Side-chain replacements in a nanobody against a DUF4176 protein

The starting design is a nanobody (VHH) modelled against a DUF4176 domain-containing protein from Bacilli. Its CDR3 runs along a strand of the target and reaches a helix, while CDR1 and CDR2 make contacts nearby.

Target sequence: MSNTLYPLGTVVYLQDGTEKVMVVGRGVIYHDEDSDKEVFVDYMGCRYPTGVNPDNTIFFNQENIDRVVFEGLKDAEEERFQQVYEDWLKKVTVPKKEIN

Starting design: EVQLVESGGGVVQPGRSLRLSCAASGFTISKFSMHWVRQAPGKGLEWIGNIGYDGSTNYNPSLKSLVTISRDDSTNTLYLQMNSLRAEDTAIYYCARDRYSVLIDDGPYYILSSWGKGTLVTVSS

Co-folded model of the target and the binder:
């Protein structure tokens, strides 16, 4: 199982999706209308190539990625963020949203 | 329609305590993270703290000893208790509903979607 968090700017297809999605945020907590409680997901994305739409935010997890079209920049700052993310996962108190 | 209405502001002497209220309608307050934010004259917004879905609270470290956030689910009302008020606490105080947060190096960055009109607190002798 790959546990690598993809960098910002990574472009993917999601399972059962026909459009490209670009990663624009990671470590996301939001109110889930289905379960009526706060949950977390790995990624916040936007539609590629049109970009961020506040009314159409796409939340997904690592396991929802079908194919990586382009992997974003990995530099020393990204390596530091990977550790920040791993530490955050140990502290997060809300359940992970299962997105099918 | 989601609405948030703050109340309880006014003129208060230094050293006194004050409790602000935020009446919510159009949604159930206990199902969201709710925030208090203030803006002093000529300054930017300053996050005070939040109360989460699970009742847990987080505070701005510089204010942690002076404030307490609570809620009353039966009246759908959020509260901010402020103690030992100082002139620098003069500000407009807003309550807001969380939309989502995103992890950054310093912890969560909160995106807030619904705000009240604010209530003015003036601390002066």
């Amino acid at each position: 199982m790959s546990n690598t968090l993809y960098p910002l700017g990574t472009v993917v297809y999601l399972q059962d999706g026909t459009e490209k999605v670009m990663v624009v945020g990671r470590g996301v907590i939001y109110h889930d209308e289905d379960s009526d409680k706060e949950v977390f997901v790995d990624y916040m994305g936007c539609r590629y190539p049109t970009g961020v739409n506040p009314d159409n935010t796409i939340f997904f997890n690592q396991e929802n990625i079908d194919r990586v079209v382009f992997e974003g920049l990995k530099d020393a700052e990204e390596e530091r963020f990977q550790q920040v993310y791993e530490d955050w996962l140990k502290k997060v108190t809300v359940p992970k949203k299962e997105i099918n | 329609e989601v609405q948030l209405v703050e109340s309880g502001g006014g003129v208060v002497q230094p050293g006194r305590s004050l409790r602000l209220s935020c009446a919510a309608s159009g949604f159930t307050i206990s199902k969201f993270s709710m925030h208090w934010v203030r803006q002093a004259p000529g300054k930017g917004l300053e996050w005070i703290g939040n109360i989460g879905y699970d009742g847990s609270t987080n505070y701005n470290p510089s204010l942690k000893s002076l404030v307490t956030i609570s809620r009353d689910d039966s009246t759908n009302t959020l509260y901010l208790q402020m103690n030992s008020l100082r002139a620098e606490d003069t500000a407009i105080y807003y309550c807001a509903r969380d939309r989502y947060s995103v992890l950054i190096d310093d912890g969560p960055y909160y995106i807030l979607s619904s705000w009240g009109k604010g209530t003015l607190v003036t601390v002066s002798s």

Numbering is sequential along each chain and follows no antibody scheme. In CDR3, S101 pairs backbone to backbone with target I29, as L103 does with target R26 and G27. The L103 side chain lies among target F81, V84, Y85 and W88. Binder Y100 rests on target Y30 and M44, V102 meets target V28, and R99 hydrogen-bonds to the backbone of target P54.

In CDR1, K31 forms a salt bridge with target D36, F32 leans on target H31, and S33 hydrogen-bonds to target E38. That glutamate also touches binder Y53 in CDR2 and lies near the like charge of binder D98.

All structures and outcomes here are computed, so each verdict comes from a prediction and none from an assay. Every mutant is made from, and compared with, the best design so far, called the template.

1. Is the Y100W, L103I mutant a stronger or weaker binder than the template? Prediction: Far weaker. It has no reliable pose, so its new contacts are unknown. Tryptophan enlarges the ring that lay on target Y30 and M44, and isoleucine brings a branch closer to the backbone that paired with target R26 and G27. Either might spoil the fit, despite the similar chemistry. The starting design remains the template.

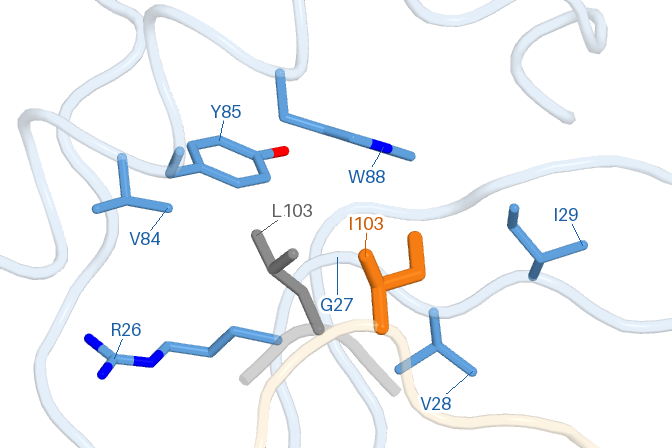
L103I near target R26, G27, V84, Y85 and W88, with the old side chain gray, the new one orange and target residues blue. Dashes in these pictures mark polar contacts in a single prediction; the text counts only contacts that most of the models share.

2. Is there any binding benefit from F32Y with L103Q? Prediction: None, the pair is a severe liability. The nanobody can no longer be placed with confidence. Glutamine puts a polar amide where leucine met the hydrophobic face of the target helix, a plausible cause. The hydroxyl added to the ring beside target H31 may also contribute.

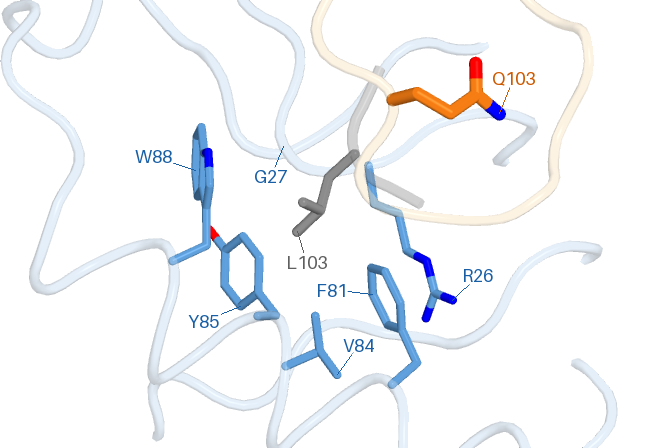
L103Q with target R26, G27, F81, V84, Y85 and W88.

3. Is the I104T mutant likely to gain or lose affinity for the target? Prediction: Likely to gain. Isoleucine at this CDR3 position only grazes target F81 and V84, and threonine does the same, so the contacts do not explain the gain. A smaller, more polar side chain may suit the rim of the interface. I104T joins the template.

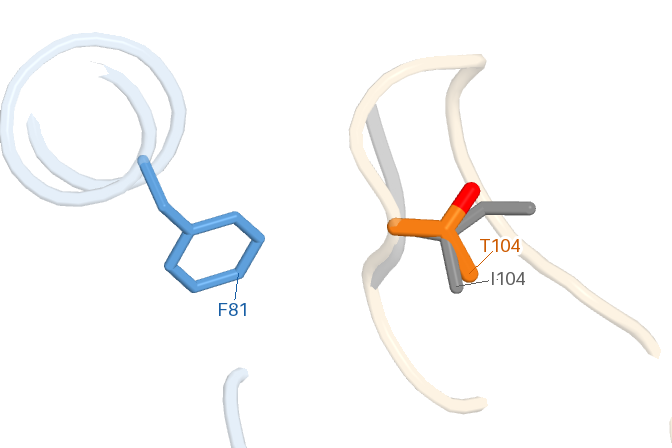
I104T beside target F81.

4. Does the R99L mutant retain less affinity than the template? Prediction: No, it retains about the same. Arginine lies against target P54 and hydrogen-bonds to its backbone, whereas leucine has no side-chain donor and only brushes target Y30 and H31. That bond thus appears dispensable in this setting. The template keeps R99.

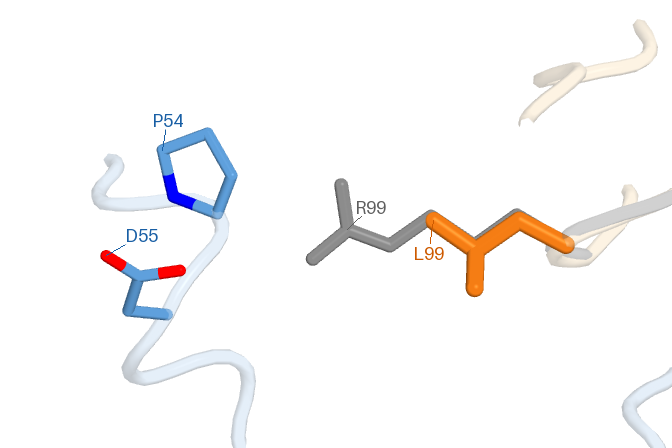
R99L near target P54 and D55.

5. Is the V102I mutant a stronger or weaker binder than the template? Prediction: Neither, about on par. In the current template, this CDR3 valine sits against target G25 and M44, and isoleucine meets the same pair. The extra carbon seems to fit without reaching anything new, and V102 stays.

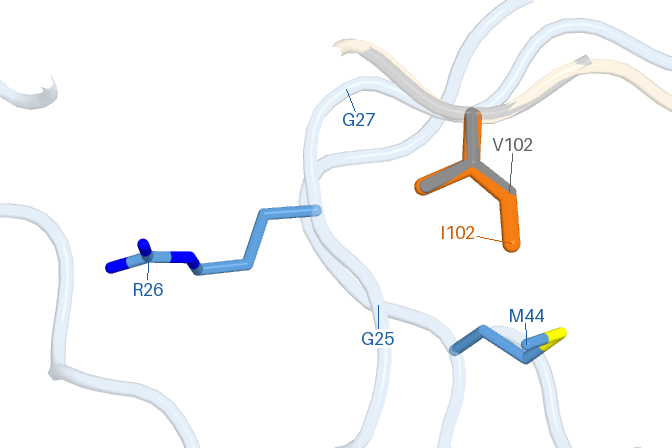
V102I with target G25, R26, G27 and M44.

6. Does binding benefit from S33H with V102H? Prediction: No, together they are a liability. Binder H33 keeps the hydrogen bonds to target E38 and adds packing there, while H102 still meets target G25 and M44. Binder R99 even gains a salt bridge to target D55, and Y100 a contact with target T57. These contacts do not explain the loss, though a polar ring may be costly where valine sat. Neither replacement is kept.

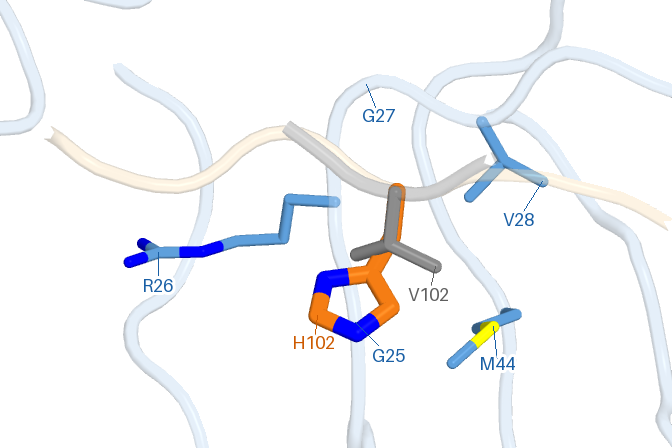
V102H among target G25, G27, V28 and M44.

7. Is R99G likely to raise or lower affinity? Prediction: Likely to lower it. Glycine gives up the contacts with target P54 and scarcely reaches target Y30 and H31. Binder S33 also loses its hydrogen bonds to target E38. Since leucine is tolerated here without the bond to target P54, the likelier problem is that glycine loosens the base of CDR3. R99 stays.

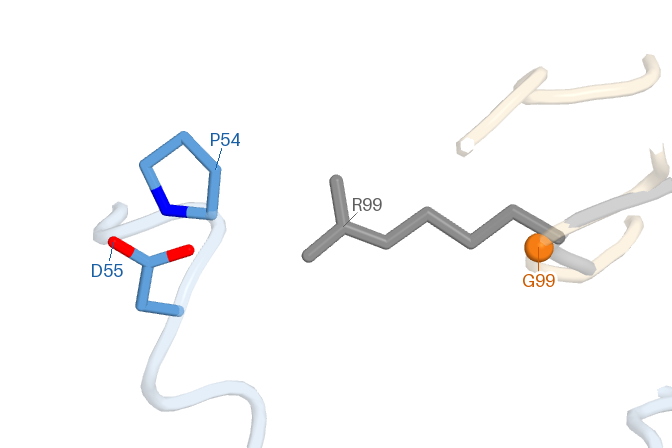
R99G beside target P54 and D55.

8. Does the F32V mutant retain less affinity than the template? Prediction: Yes, it retains less. Both side chains touch target H31 from CDR1, so the partner is unchanged. A broad aromatic ring probably covers the histidine, or supports its own loop, better than a short branched side chain can. The template keeps F32.

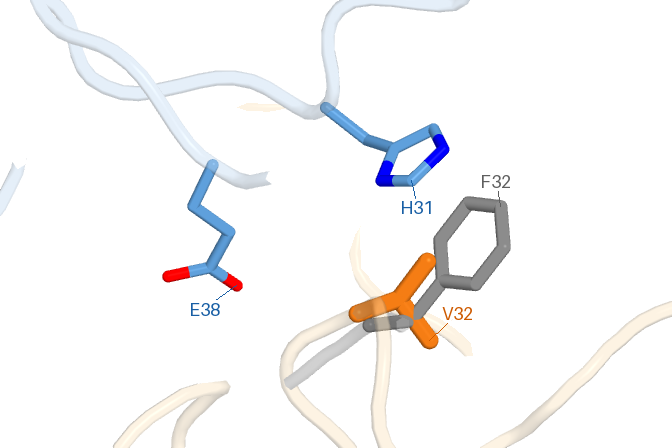
F32V with target H31 and E38.

9. Is the S33K, S101E mutant a stronger or weaker binder than the template? Prediction: Neither, the two are roughly level. Lysine loses serine's hydrogen bonds to target E38, but binder D98 no longer sits close to that like charge. E101 preserves the backbone pairing with target I29 and adds packing against it. Gains and losses may cancel, and neither replacement is carried forward.

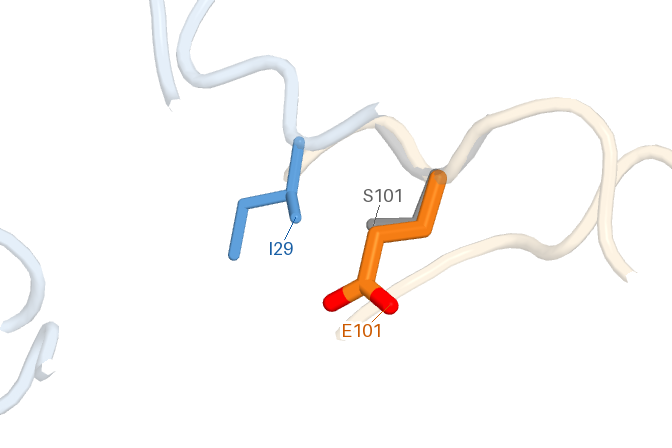
S101E beside target I29.

10. Is there any binding benefit from S56I with D105P? Prediction: Yes, a benefit is expected. In CDR2, S56 has no stable target contact, and isoleucine just reaches target T93. In CDR3, D105 only skims target F81 and V84, whereas proline settles against F81. Proline suits an aromatic face and may stiffen the loop, but the credit cannot be divided between the two replacements. Both join the template.

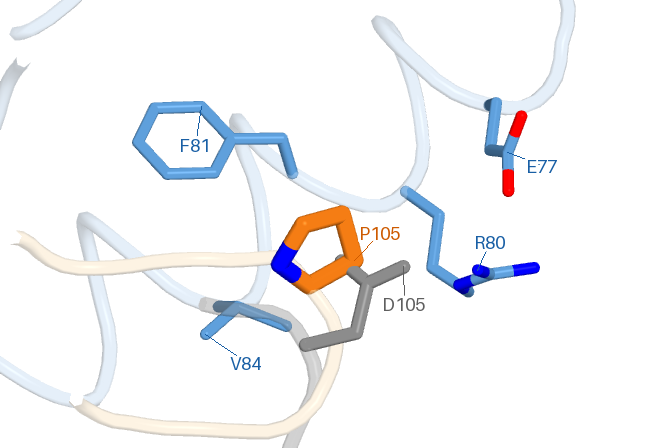
D105P with target E77, R80, F81 and V84.

11. Is the K31V, R99I mutant likely to gain or lose affinity? Prediction: Likely to lose. Valine touches target H31 but lacks lysine's backbone hydrogen bond to it, as well as the salt bridge to target D36. Isoleucine loses the bond to target P54 and makes only glancing contact with target I29, Y30 and H31. Giving up polar contacts at both sites may add up. The template is unchanged.

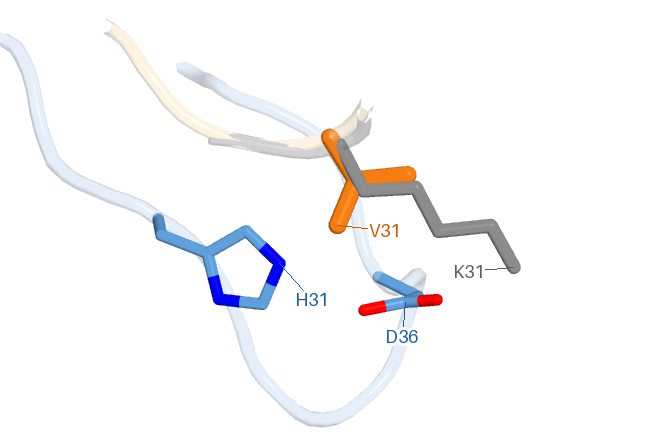
Binder K31V near target H31 and D36.

12. Does the L103P, T104G mutant retain less affinity than the template? Prediction: Yes, far less. Proline has no backbone NH, and the pairing with target R26 and G27 disappears, along with packing on target V84 and Y85. G104 hardly touches the helix. Binder S33 and D54 each lose a hydrogen bond, to target E38 and T93 respectively, although R99 gains one to target T57. Broken strand pairing is a likely cause, perhaps compounded by glycine's flexibility. Both replacements are dropped.

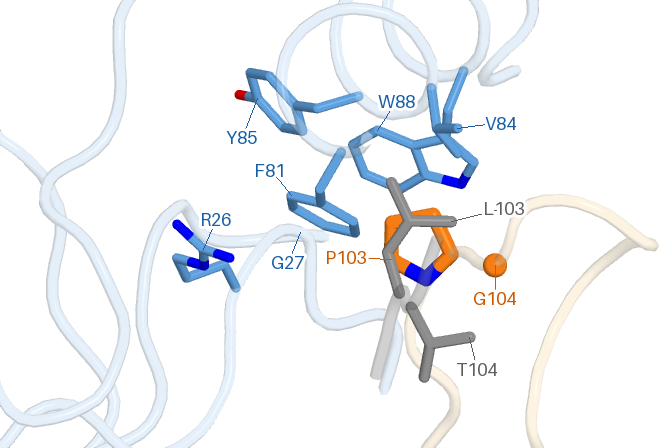
L103P and T104G with target R26, G27, F81, V84, Y85 and W88.

13. Is the S33G, L103N mutant a stronger or weaker binder than the template? Prediction: Much weaker. No dependable pose emerges. Glycine removes the hydroxyl that bonded to target E38, and asparagine offers a short polar group to the hydrophobic patch that held leucine. The resemblance to the mutant carrying L103Q points toward binder position 103, without isolating it. The template stands.

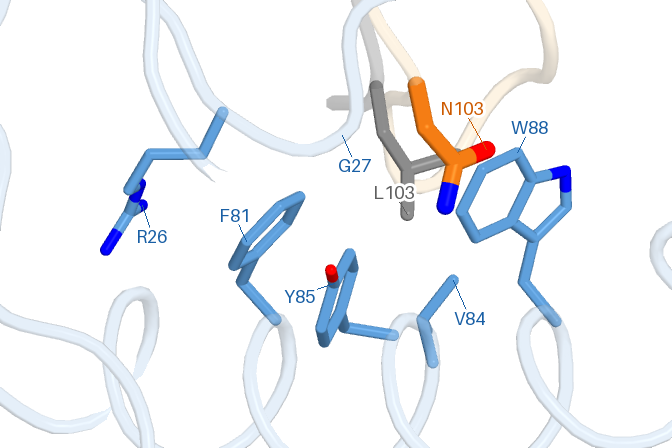
L103N with target R26, G27, F81, V84, Y85 and W88.

14. Does V102D with P105S bring any binding benefit? Prediction: None, it is a major liability. The pose is too uncertain for new contacts to be read. Aspartate brings a charge to where valine lay against target G25 and M44, and serine removes the ring that rested on target F81. The cost of burying a charge and a looser loop could both contribute. Neither replacement is kept.

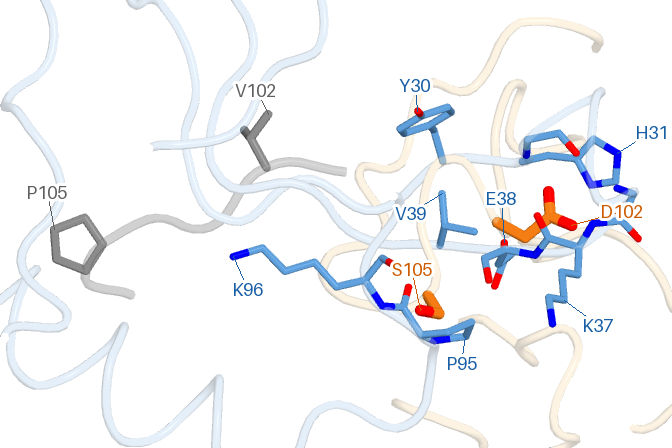
The V102D, P105S mutant laid onto the template's pose, with target residues including Y30, H31, D36, E38 and P95.

15. Is the Y100T, T104W mutant likely to gain or lose affinity? Prediction: Likely to lose a great deal. It finds no convincing position on the target. Threonine is probably too short to span target Y30 and M44 as tyrosine does, and tryptophan may crowd the rim beside target F81 and V84. Their shares are unknown, and the template stays as it is.

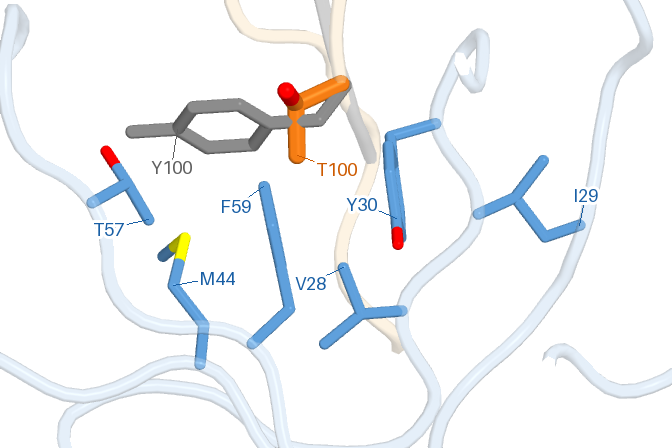
Y100T among target V28, Y30, M44, T57 and F59.

16. Does the Y109L, S113D mutant retain less affinity than the template? Prediction: No, it holds more. Neither CDR3 position has a lasting contact with the target before or after, so direct contacts offer no explanation. An effect on the shape of the loop is possible, from either replacement or both. The pair joins the template.

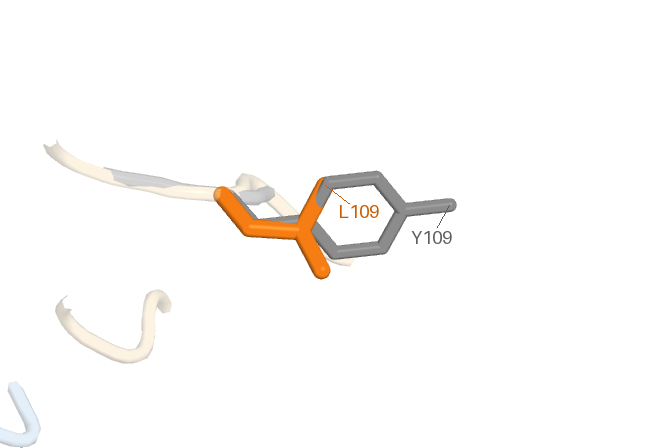
Y109L, with no target residue near enough to be drawn.

17. Is the R99L, V102I mutant a stronger or weaker binder than the template? Prediction: Weaker. Leucine again loses the bond to target P54, and I102 meets target V28 where valine met target M44. Binder I56 gains packing on target T93. Each replacement is neutral alone on an earlier template, so either small costs accumulate or the present loop is less accommodating. R99 and V102 stay.

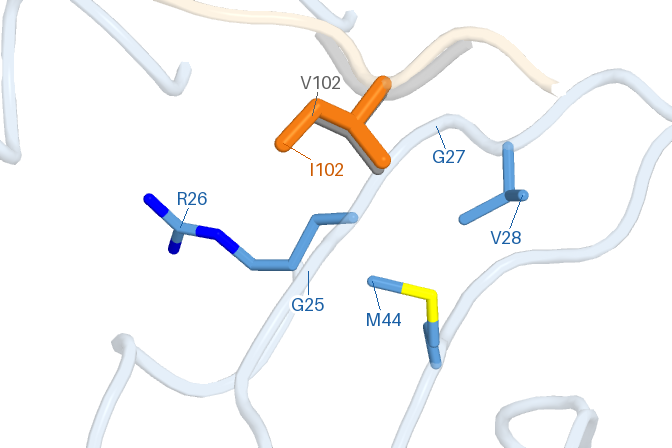
V102I with target G25, G27, V28 and M44.

18. Is there any binding benefit from K31N? Prediction: No benefit, and no clear harm. The salt bridge to target D36 and the backbone bond to target H31 go, but asparagine still lies against D36 and hydrogen-bonds to it. A neutral donor seems to serve this carboxylate about as well as a positive charge. The template keeps K31.

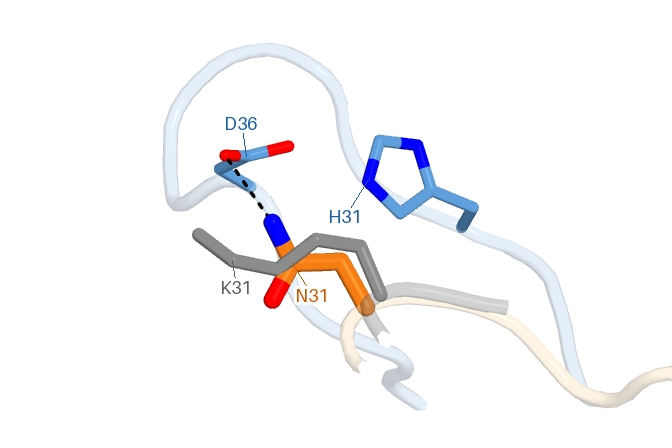
Binder K31N beside target H31 and D36.

19. Is the L103P, P105D mutant likely to gain or lose affinity? Prediction: Likely to lose heavily. P103 still touches target G27, F81 and W88, but the backbone pairing and the contacts with target V84 and Y85 are gone. D105 loses proline's packing on target F81 and its backbone bond to target R80, and binder D106 loses its salt bridge to that arginine. The loop appears to loosen on both strand and helix, and neither replacement is kept.

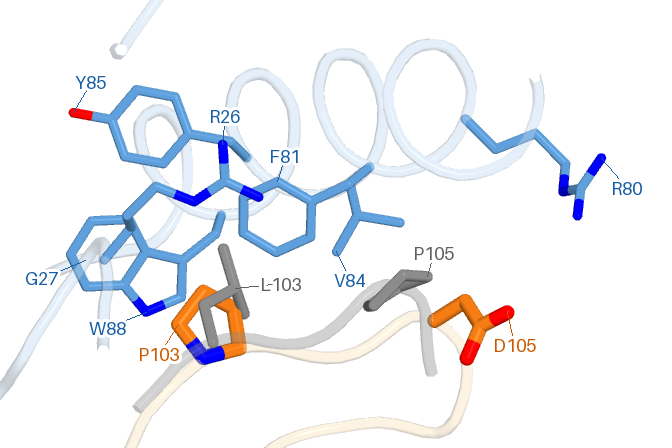
L103P and P105D with target R26, G27, R80, F81, V84, Y85 and W88.

The best design overall is mutant 16, which carries S56I, I104T, D105P, Y109L and S113D. It is predicted to bind far better than the starting design, with moderate confidence in its modelled interface.

Final design: EVQLVESGGGVVQPGRSLRLSCAASGFTISKFSMHWVRQAPGKGLEWIGNIGYDGITNYNPSLKSLVTISRDDSTNTLYLQMNSLRAEDTAIYYCARDRYSVLTPDGPLYILDSWGKGTLVTVSS

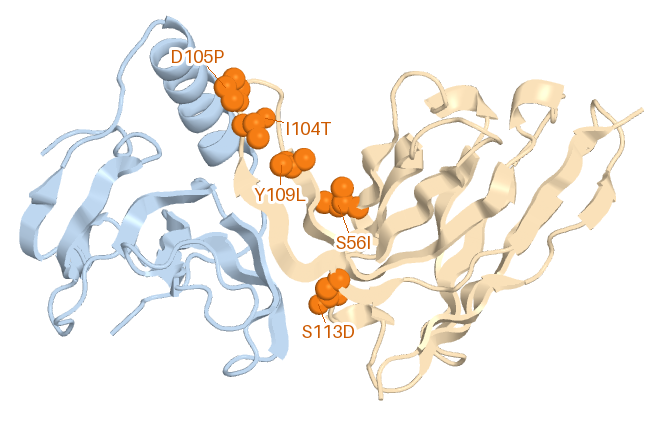
The whole final complex, with the target pale blue, the binder pale orange and the side chains that differ from the start as orange spheres.

For this target, the predictions favor a CDR3 whose backbone, at binder positions 101 and 103, pairs with target R26, G27 and I29, and whose L103 side chain lies among target F81, V84, Y85 and W88. Around that core they favor Y100 over target Y30 and M44, a small hydrophobic residue at binder 102, and threonine over isoleucine at binder 104. Binder P105 and D106 extend the modelled interface to target F81 and R80. Binder I56, L109 and D113 belong to favorable pairs, though they make little or no target contact.

Elsewhere, the predictions favor phenylalanine at binder 32 against target H31, and a hydrogen-bond donor, lysine or asparagine, at binder 31 for target D36. Binder S33 and Y53 meet target E38, and binder D54 bonds to target T93. Arginine is the safest choice at binder 99, with leucine tolerated as a lone replacement.

The predictions argue most strongly against disturbing binder L103: every mutant with isoleucine, glutamine, asparagine or proline there fares far worse, although each carries a second replacement. With the same caveat, they disfavor tryptophan or threonine at binder 100 and polar or charged residues at binder 102. Glycine at binder 99 and valine at binder 32 each lower predicted affinity on their own.